# Changing a minibinder against Allograft inflammatory factor 1

Target, Allograft inflammatory factor 1: GGKAFGLLKARQERRLAEINREFLCDQKYSDEENLPEKLAAFKEKYMEFDLNNEGEIDLMSLKRMMEKLGVPKTHLEMKKMIAEVTGGVSDTISYRDFVNMMLGKRSAVLKLVMMFEGKANESSPKPVGPPPERDIASLP

Starting binder: SEELREMLREWQEYLRYLRNELTLARMALEFYREEFEEHGTTRALLLIKFYMSKIRDLKRKIRETRRQIERVERALAAQ

Predicted starting complex, target first:
Amino acid sequence: GGKAFGLLKARQERRLAEINREFLCDQKYSDEENLPEKLAAFKEKYMEFDLNNEGEIDLMSLKRMMEKLGVPKTHLEMKKMIAEVTGGVSDTISYRDFVNMMLGKRSAVLKLVMMFEGKANESSPKPVGPPPERDIASLP
Amino acid sequence: SEELREMLREWQEYLRYLRNELTLARMALEFYREEFEEHGTTRALLLIKFYMSKIRDLKRKIRETRRQIERVERALAAQ
Repeated sequence: GGKAFGLLKARQERRLAEINREFLCDQKYSDEENLPEKLAAFKEKYMEFDLNNEGEIDLMSLKRMMEKLGVPKTHLEMKKMIAEVTGGVSDTISYRDFVNMMLGKRSAVLKLVMMFEGKANESSPKPVGPPPERDIASLP
Repeated sequence: SEELREMLREWQEYLRYLRNELTLARMALEFYREEFEEHGTTRALLLIKFYMSKIRDLKRKIRETRRQIERVERALAAQ
């Protein structure tokens, strides 16, 4: 919980922001429209996972996210999802792997889940609505 | 006041969420437009229409949220 968890999350966020700056300077993506906005969204989505101690998505991170989204997967399916993103060279998805997946042309299963989740069934696993409106004149 | 600052944080967080959703919806629209150009499926066409509507709705919510942020900021400046 508390303060220690918040410090961990802040350090993870800073590291991802540093990686985003590298992508912004990368000539490979110089033709990508709205790259700063995309990278900001990718960082927020990646941070929604319960990242492991190294700050990466592992099998448990993926399992918990699929359960939160209401699309549970078997262990085998999730291992295949990780291998599809990493090319089979890692058991965890780094943020760089995640960004390359999201900007890449191939239709990785995880990419489709992260971009299109809930579109075919009207329910959102994480409904977010506006803050309650409050009358400013009535505040102390 | 602390209450006004909390209201501002809540609205700013909601704006950040809406902007991220707009970015992802634009990526989805681009994806299905490319799919329609390649394969011409009715499903791709329906999803193009869906995401165009979603983007319009998100833009409206962003404008409304910006108005709320401005309202709270004016109240803070008046203190």

All structures and effects on binding described here were computed, not measured.

Variant 1 made the binder changes M7K, N20E, M27G and E30D. M7 had rested against target R134, N20 against target A41, and M27 against target K38 and F42, while E30 had no stable partner. The variant was predicted to bind far worse, and the starting design remained the incumbent. No reliable bound arrangement emerged. Glycine probably cost both packing and helix stability, although the new charges at 7 and 20 may also have contributed.

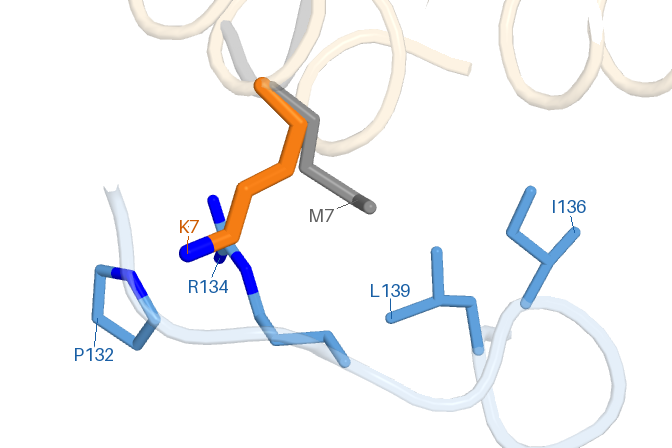
Binder change M7K, overlaid on the earlier pose, with the old side chain in gray, the new one in orange and target P132, R134, I136 and L139 in blue. Each close-up shows one of several predicted models, with close polar atoms joined by dashes; the text goes by what most predictions agree on, which may be fewer bonds.

Variant 2 combined Y14K, N20I and T23S in the binder's first helix. Y14 had lain along the target loop from V128 to P131, N20 had touched target A41, and T23 had met target E37, K38 and A41. The modelled interaction became much weaker, and the changes were dropped. The binder could not be placed with confidence. Aromatic rings stack well on prolines, so losing the tyrosine was one plausible cause.

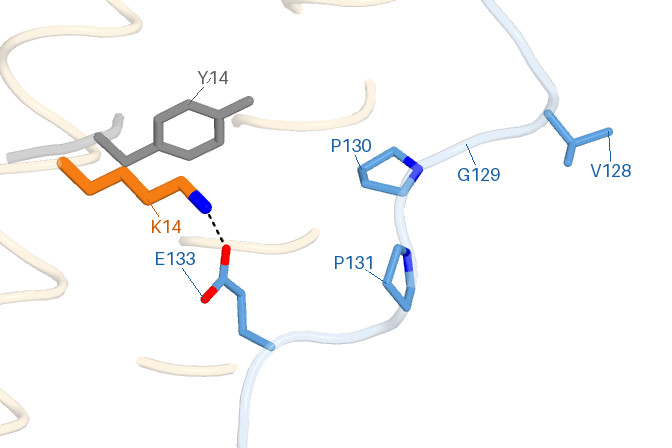
Binder change Y14K beside target V128, G129, P130, P131 and E133.

Variant 3 introduced R16K, N20D, F31L and K54M. R16 had grazed target E44, N20 had met target A41, F31 had leaned on target L112 and F116, and K54 had no lasting contact. The set was expected to reduce affinity sharply and was discarded. The bound position was uncertain. A smaller side chain at the hydrophobic patch, or a carboxylate beside target A41, could each have been costly.

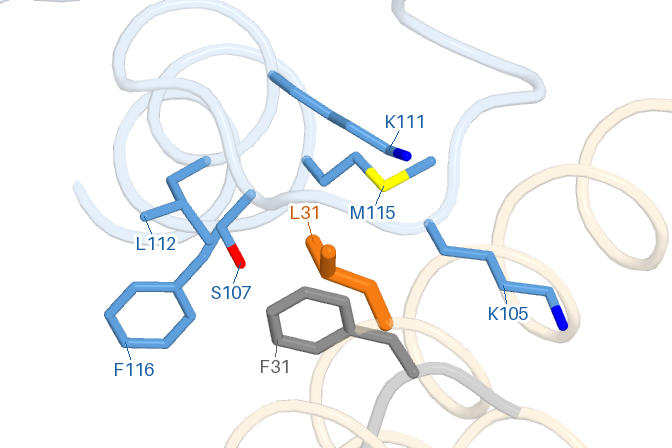
Binder change F31L among target K111, L112, M115 and F116.

Variant 4 carried N20Y, E21L and F31W. The old residues had touched target A41, target K45 (faintly), and target L112 and F116, respectively. It was predicted to bind worse, so the incumbent stayed. Y20 kept target A41 and hydrogen-bonded to target K45, while L21 made no steady contact. W31 reached target S107, K111, L112 and M115 but left F116. Binder T23, L24 and M27 each lost a contact, suggesting that the larger rings found new partners at their neighbors' expense.

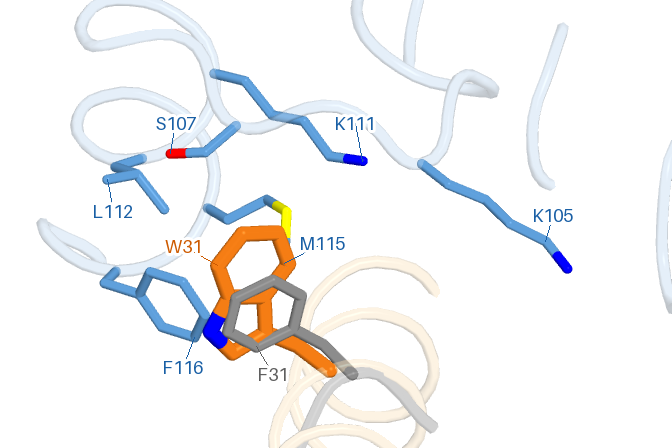
Binder change F31W with target S107, K111, L112, M115 and F116.

Variant 5 brought together R19K, N20T and V72I. R19 had no regular partner, N20 had sat against target A41, and V72, in the second helix, had brushed target I136. The modelled interaction got stronger, and this variant became the incumbent. T20 touched both A41 and K45 on the target, while K19 and I72 behaved like their predecessors, and binder L4 and A75 lost contact with target I136. Threonine's compact, partly polar side chain was the likeliest contributor, though it was not introduced alone.

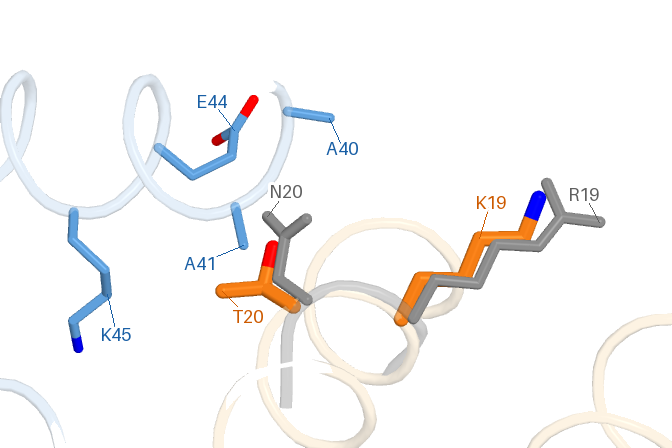
Binder changes N20T and R19K near target A40, A41, E44 and K45.

Variant 6 made the single change T23V, at a residue that lay against target K38 and A41. It was expected to enhance affinity and was carried forward. V23 kept both partners and added target E37. Elsewhere, binder K54 reached target K119, and binder E21 was no longer near the like-charged target E117. Valine replaces threonine's hydroxyl with a methyl group, which probably suited the alanine and the carbon stems of the charged target residues.

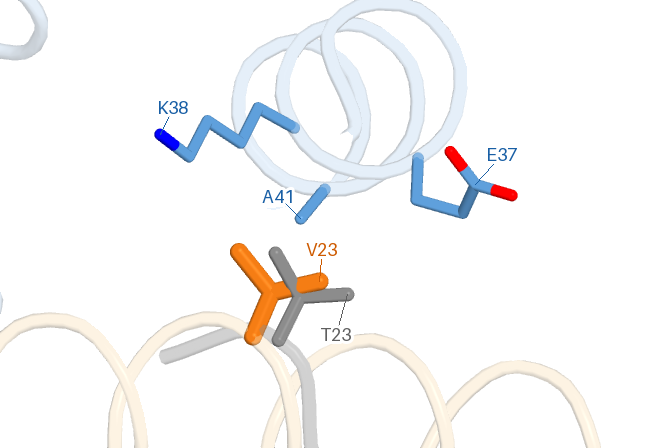
Binder change T23V facing target E37, K38 and A41.

Variant 7 tried F36Y, L46E and R71K. Only R71 had a steady partner, target I136. Predicted binding was essentially unchanged, and the incumbent was retained. Y36 and E46 stayed out of the interface, and K71 only skimmed target I136, hinting that this contact mattered little.

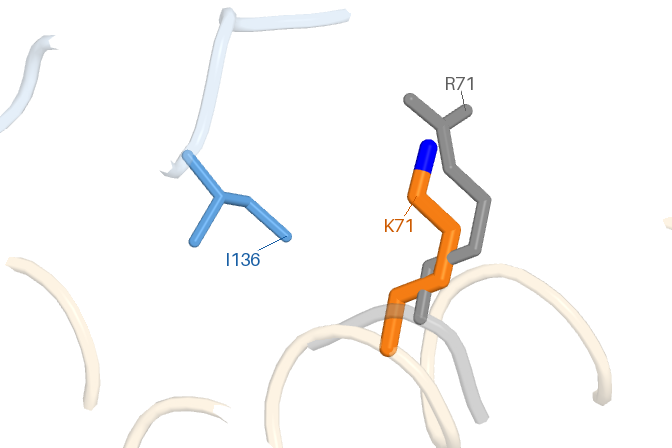
Binder change R71K next to target I136.

Variant 8 tested R71K alone, again replacing the arginine that lay on target I136. The modelled interaction stayed about as strong, and the change was not kept. The lysine made only glancing contact, and binder K54 stopped packing against target K119. Neither contact seemed to contribute much.

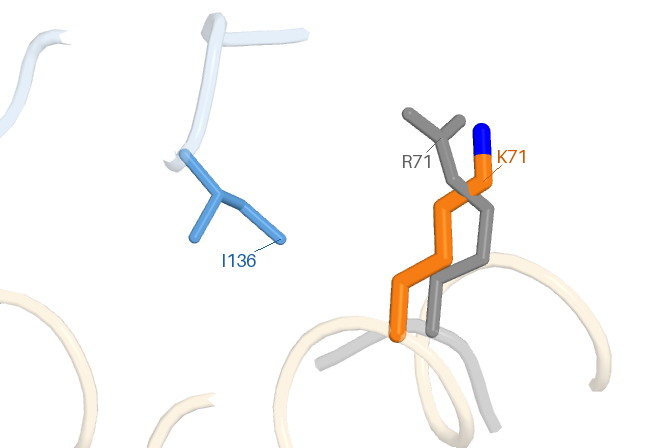
Target I136 and the binder change R71K.

Variant 9 combined T20K, Y51W and K54F. T20 had touched target A41 and K45. In the second helix, Y51 had met target F116 and K119, and K54 had also met target K119. The variant was predicted to bind far worse and was set aside. No dependable pose was found. Lysine at 20 may have been repelled by target K45, or the bulky new rings may have crowded the surface around target K119.

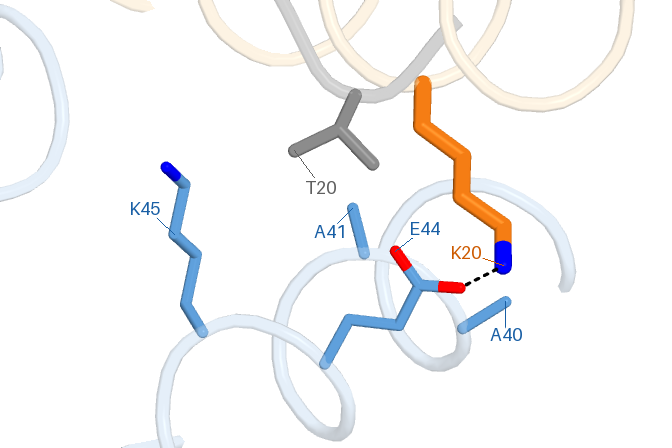
Binder change T20K with target A40, A41, E44 and K45.

Variant 10 shortened side chains through E3D, Y32L and Q68N. E3 had rested on target L139 and Y32 on target F116, while Q68 had just reached target E133. The changes were expected to reduce affinity greatly and were not adopted. The binder shifted: D3 lost its partner, L32 still touched target F116, and N68 met target I136. The salt bridge from binder E10 to target R134 disappeared, as did the contact between binder T20 and target K45. These indirect losses may explain the decline, but could not be traced to any one change.

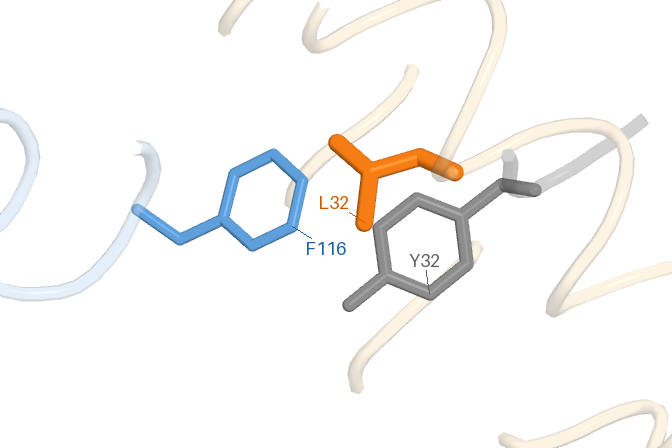
Binder change Y32L beside target F116.

Variant 11 placed aromatic rings through L24F, M27W and Q79F. L24 had contacted target K45 and K119, M27 had nestled among target F42, M102 and M115, and the terminal Q79 had hydrogen-bonded to the backbone of target P140. The modelled interaction weakened greatly, leaving the incumbent in place. The complex could not be modelled reliably. A space that accommodated leucine and flexible methionine may have been too tight for rigid rings.

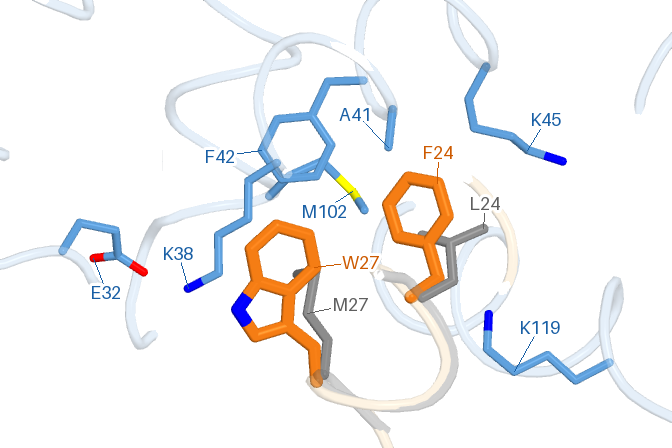
Binder changes M27W and L24F, overlaid on the earlier pose, with target F42, K45, M102 and K119.

Variant 12 contained E3R, M7V, Y14W and F31I. The old residues had touched, in order, the target's L139, its R134, its loop from V128 to P131, and its L112 and F116. The variant was predicted to bind much worse and was dropped. W14 preserved the loop contacts, but V7 lost target R134, and R3 brought a positive charge close to that arginine. I31 met target K111 and L112 but missed F116. Charge repulsion and the shorter reach of valine and isoleucine were both plausible causes.

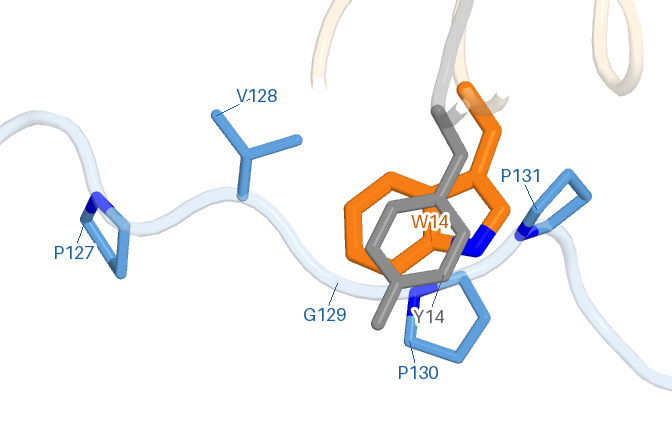
Binder change Y14W along target residues P127 to P131.

Variant 13 made the changes Y14K, R16F, Y17F and T20I. Y14 had covered target V128 to P131, R16 had brushed target E44, Y17 had touched target V128, and T20 had met target A41 and K45. Expected affinity fell steeply, and the incumbent stood. In a shifted pose, K14 scarcely reached target P131, and binder W11 lost target P130 and P131. F16, I20 and, faintly, F17 touched target E44. The binder appeared to have let go of the proline-rich loop while presenting nonpolar groups to an acidic residue.

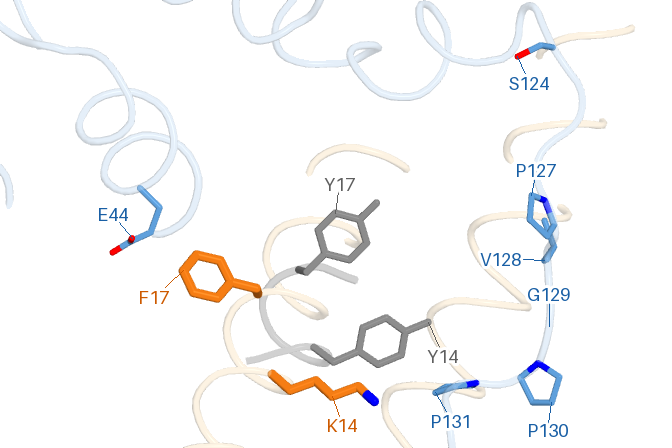
Binder changes Y14K and Y17F with target E44, S124 and P127 to P131.

Variant 14 combined E13H, L46E, L47R and R71K. R71 had leaned on target I136, and the others had no persistent target contact. It was predicted to bind better and became the incumbent. H13, E46 and R47 remained without partners, K71 grazed target I136, and binder K54 no longer packed against target K119. The contacts did not explain the gain. L46E and R71K had already appeared in a neutral variant, which pointed tentatively toward E13H, L47R or the combination.

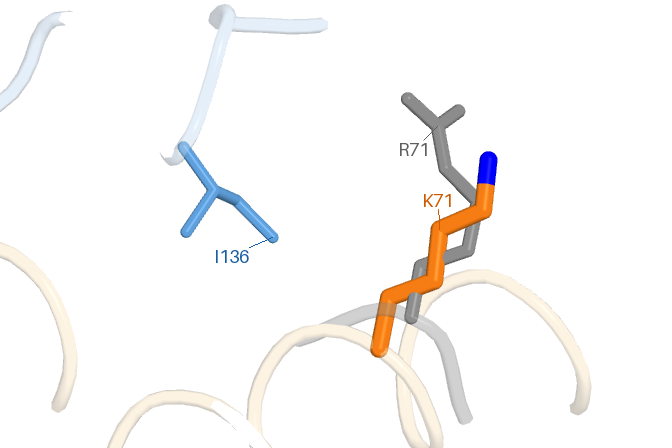
Binder change R71K shown with target I136.

Variant 15 introduced E3Y, L4Y and W11F near the binder's N-terminus. E3 had lightly touched target L139 and P140, L4 had rested on target L139, and W11 had covered target P130, P131 and E133. Expected affinity hardly moved, and the changes were not retained. Y3 brushed target R134 and L139, Y4 kept target L139, and F11 held only target P131. A smaller aromatic ring seemed sufficient at 11, at least alongside these tyrosines.

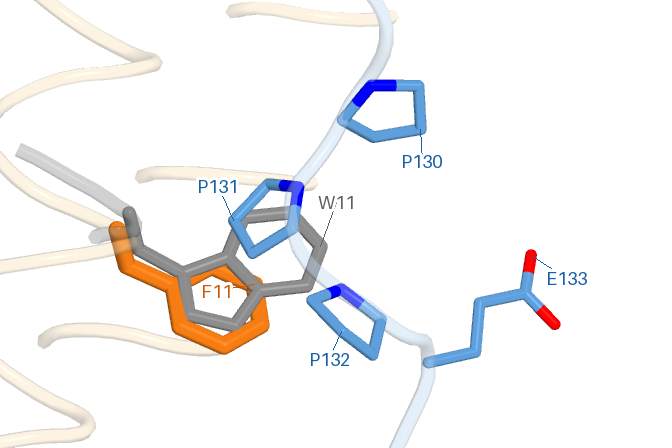
Binder change W11F beside target P130, P131, P132 and E133.

Variant 16 tried R26Q, F36Y and L58Y, all at positions without a stable target partner. It was predicted to bind about as well as the incumbent, which stayed. The new residues also remained outside the interface, which probably explained why they were tolerated.

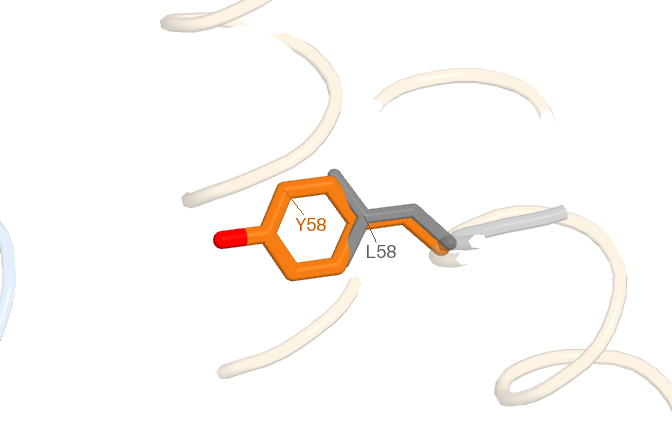
Binder change L58Y, with no target residue near enough to be drawn.

Variant 17 carried L24E, M27W and K54W. L24 had lain against target K45, M27 had contacted target F42, M102 and M115, and K54 had sat near the like-charged target K119. The modelled interaction became far weaker, and the set was rejected. With no trustworthy pose, there was no evidence that E24 paired with target K45. Both variants containing M27W fared badly, consistent with limited room there, although both also replaced L24.

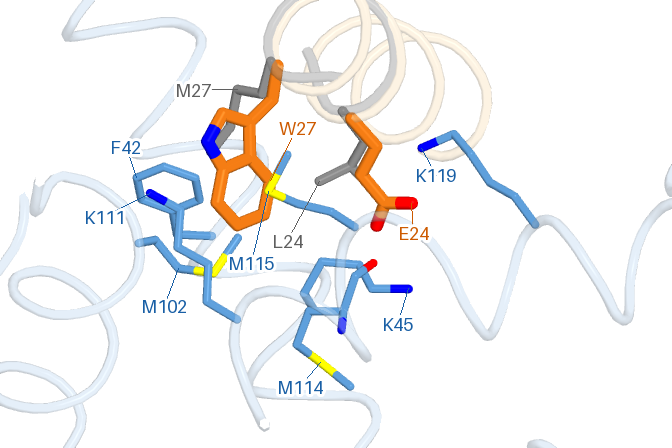
Binder changes M27W and L24E, overlaid on the earlier pose, with target F42, K45, M102, M115 and K119.

Variant 18 combined E10K, L24V and F31M. E10 had touched target P131 and formed a salt bridge with target R134, L24 had met target K45, and F31 had covered target L112, M115 and F116. The changes were expected to reduce affinity substantially and were discarded. The binder moved, and K10 kept target P131 but lost the salt bridge. V24 touched target K45 and M115, M31 met target A108, K111 and L112, and binder Y32 left target F116. The charge reversal and the withdrawal from target F116 probably outweighed a new salt bridge between binder E21 and target K45.

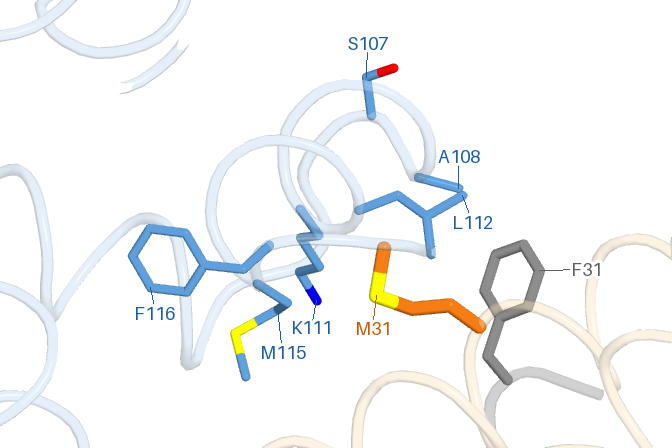
Binder change F31M among target A108, K111, L112, M115 and F116.

Variant 19 made the single change T20I, where threonine had touched target A41 and K45. It was predicted to bind far worse, so threonine was kept. I20 retained target A41 but exchanged target K45 for E44. Both side chains branch near the backbone, but isoleucine is larger and lacks the hydroxyl, which probably fitted poorly at a site flanked by charges.

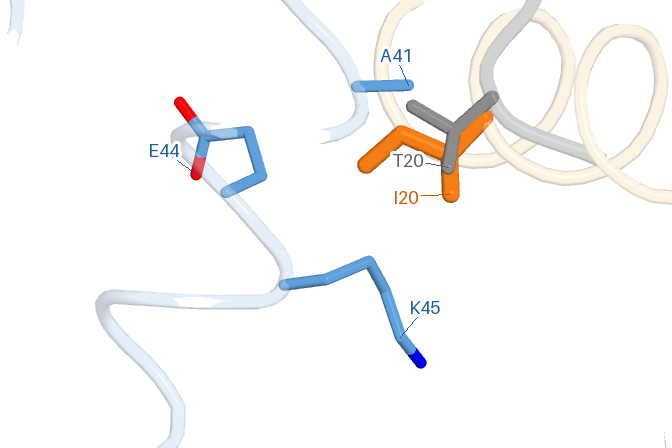
Binder change T20I with target A41, E44 and K45.

The best design overall was variant 14, which carried E13H, R19K, N20T, T23V, L46E, L47R, R71K and V72I. It was predicted to bind far better than the starting design, and its interface was modelled with confidence.

Final binder: SEELREMLREWQHYLRYLKTELVLARMALEFYREEFEEHGTTRALERIKFYMSKIRDLKRKIRETRRQIEKIERALAAQ

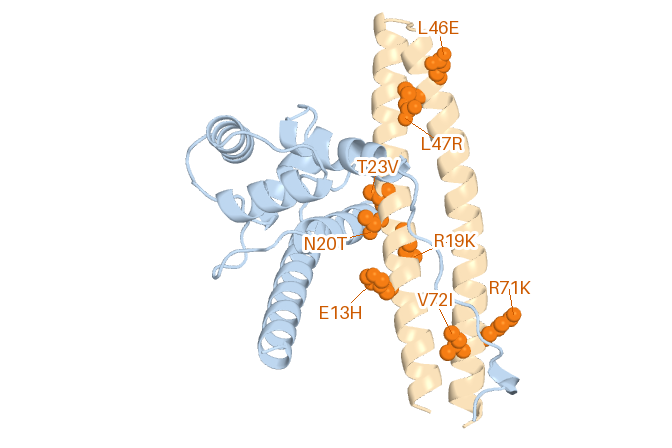
The final complex, with the target in pale blue, the binder in pale orange and side chains that differ from the start as orange spheres.

The predictions favored a binder whose first helix spanned the target's helical surface and its proline-rich loop. On the helical surface, the clearest preferences were small, polar threonine at binder position 20, against target A41 and K45, and nonpolar valine at 23, against target E37, K38 and A41. Each was supported by a single-change comparison. Evidence from combined changes favored leucine at 24, flexible methionine at 27 among target F42, M102 and M115, and binder F31, Y32 and Y51 around target F116.

Along the loop, the predictions favored aromatic residues at binder positions 11 and 14 against the target's prolines, with methionine at 7 and glutamate at 10 to engage target R134. They argued directly against isoleucine at 20. Less certainly, they also disfavored charged or bulky residues at 20, glycine or tryptophan at 27, replacements for F31, and positive charges at 3, 7, 10 or 14. Binder positions outside the interface or at its edge, such as 26, 36, 46, 58 and 71, tolerated the changes tried.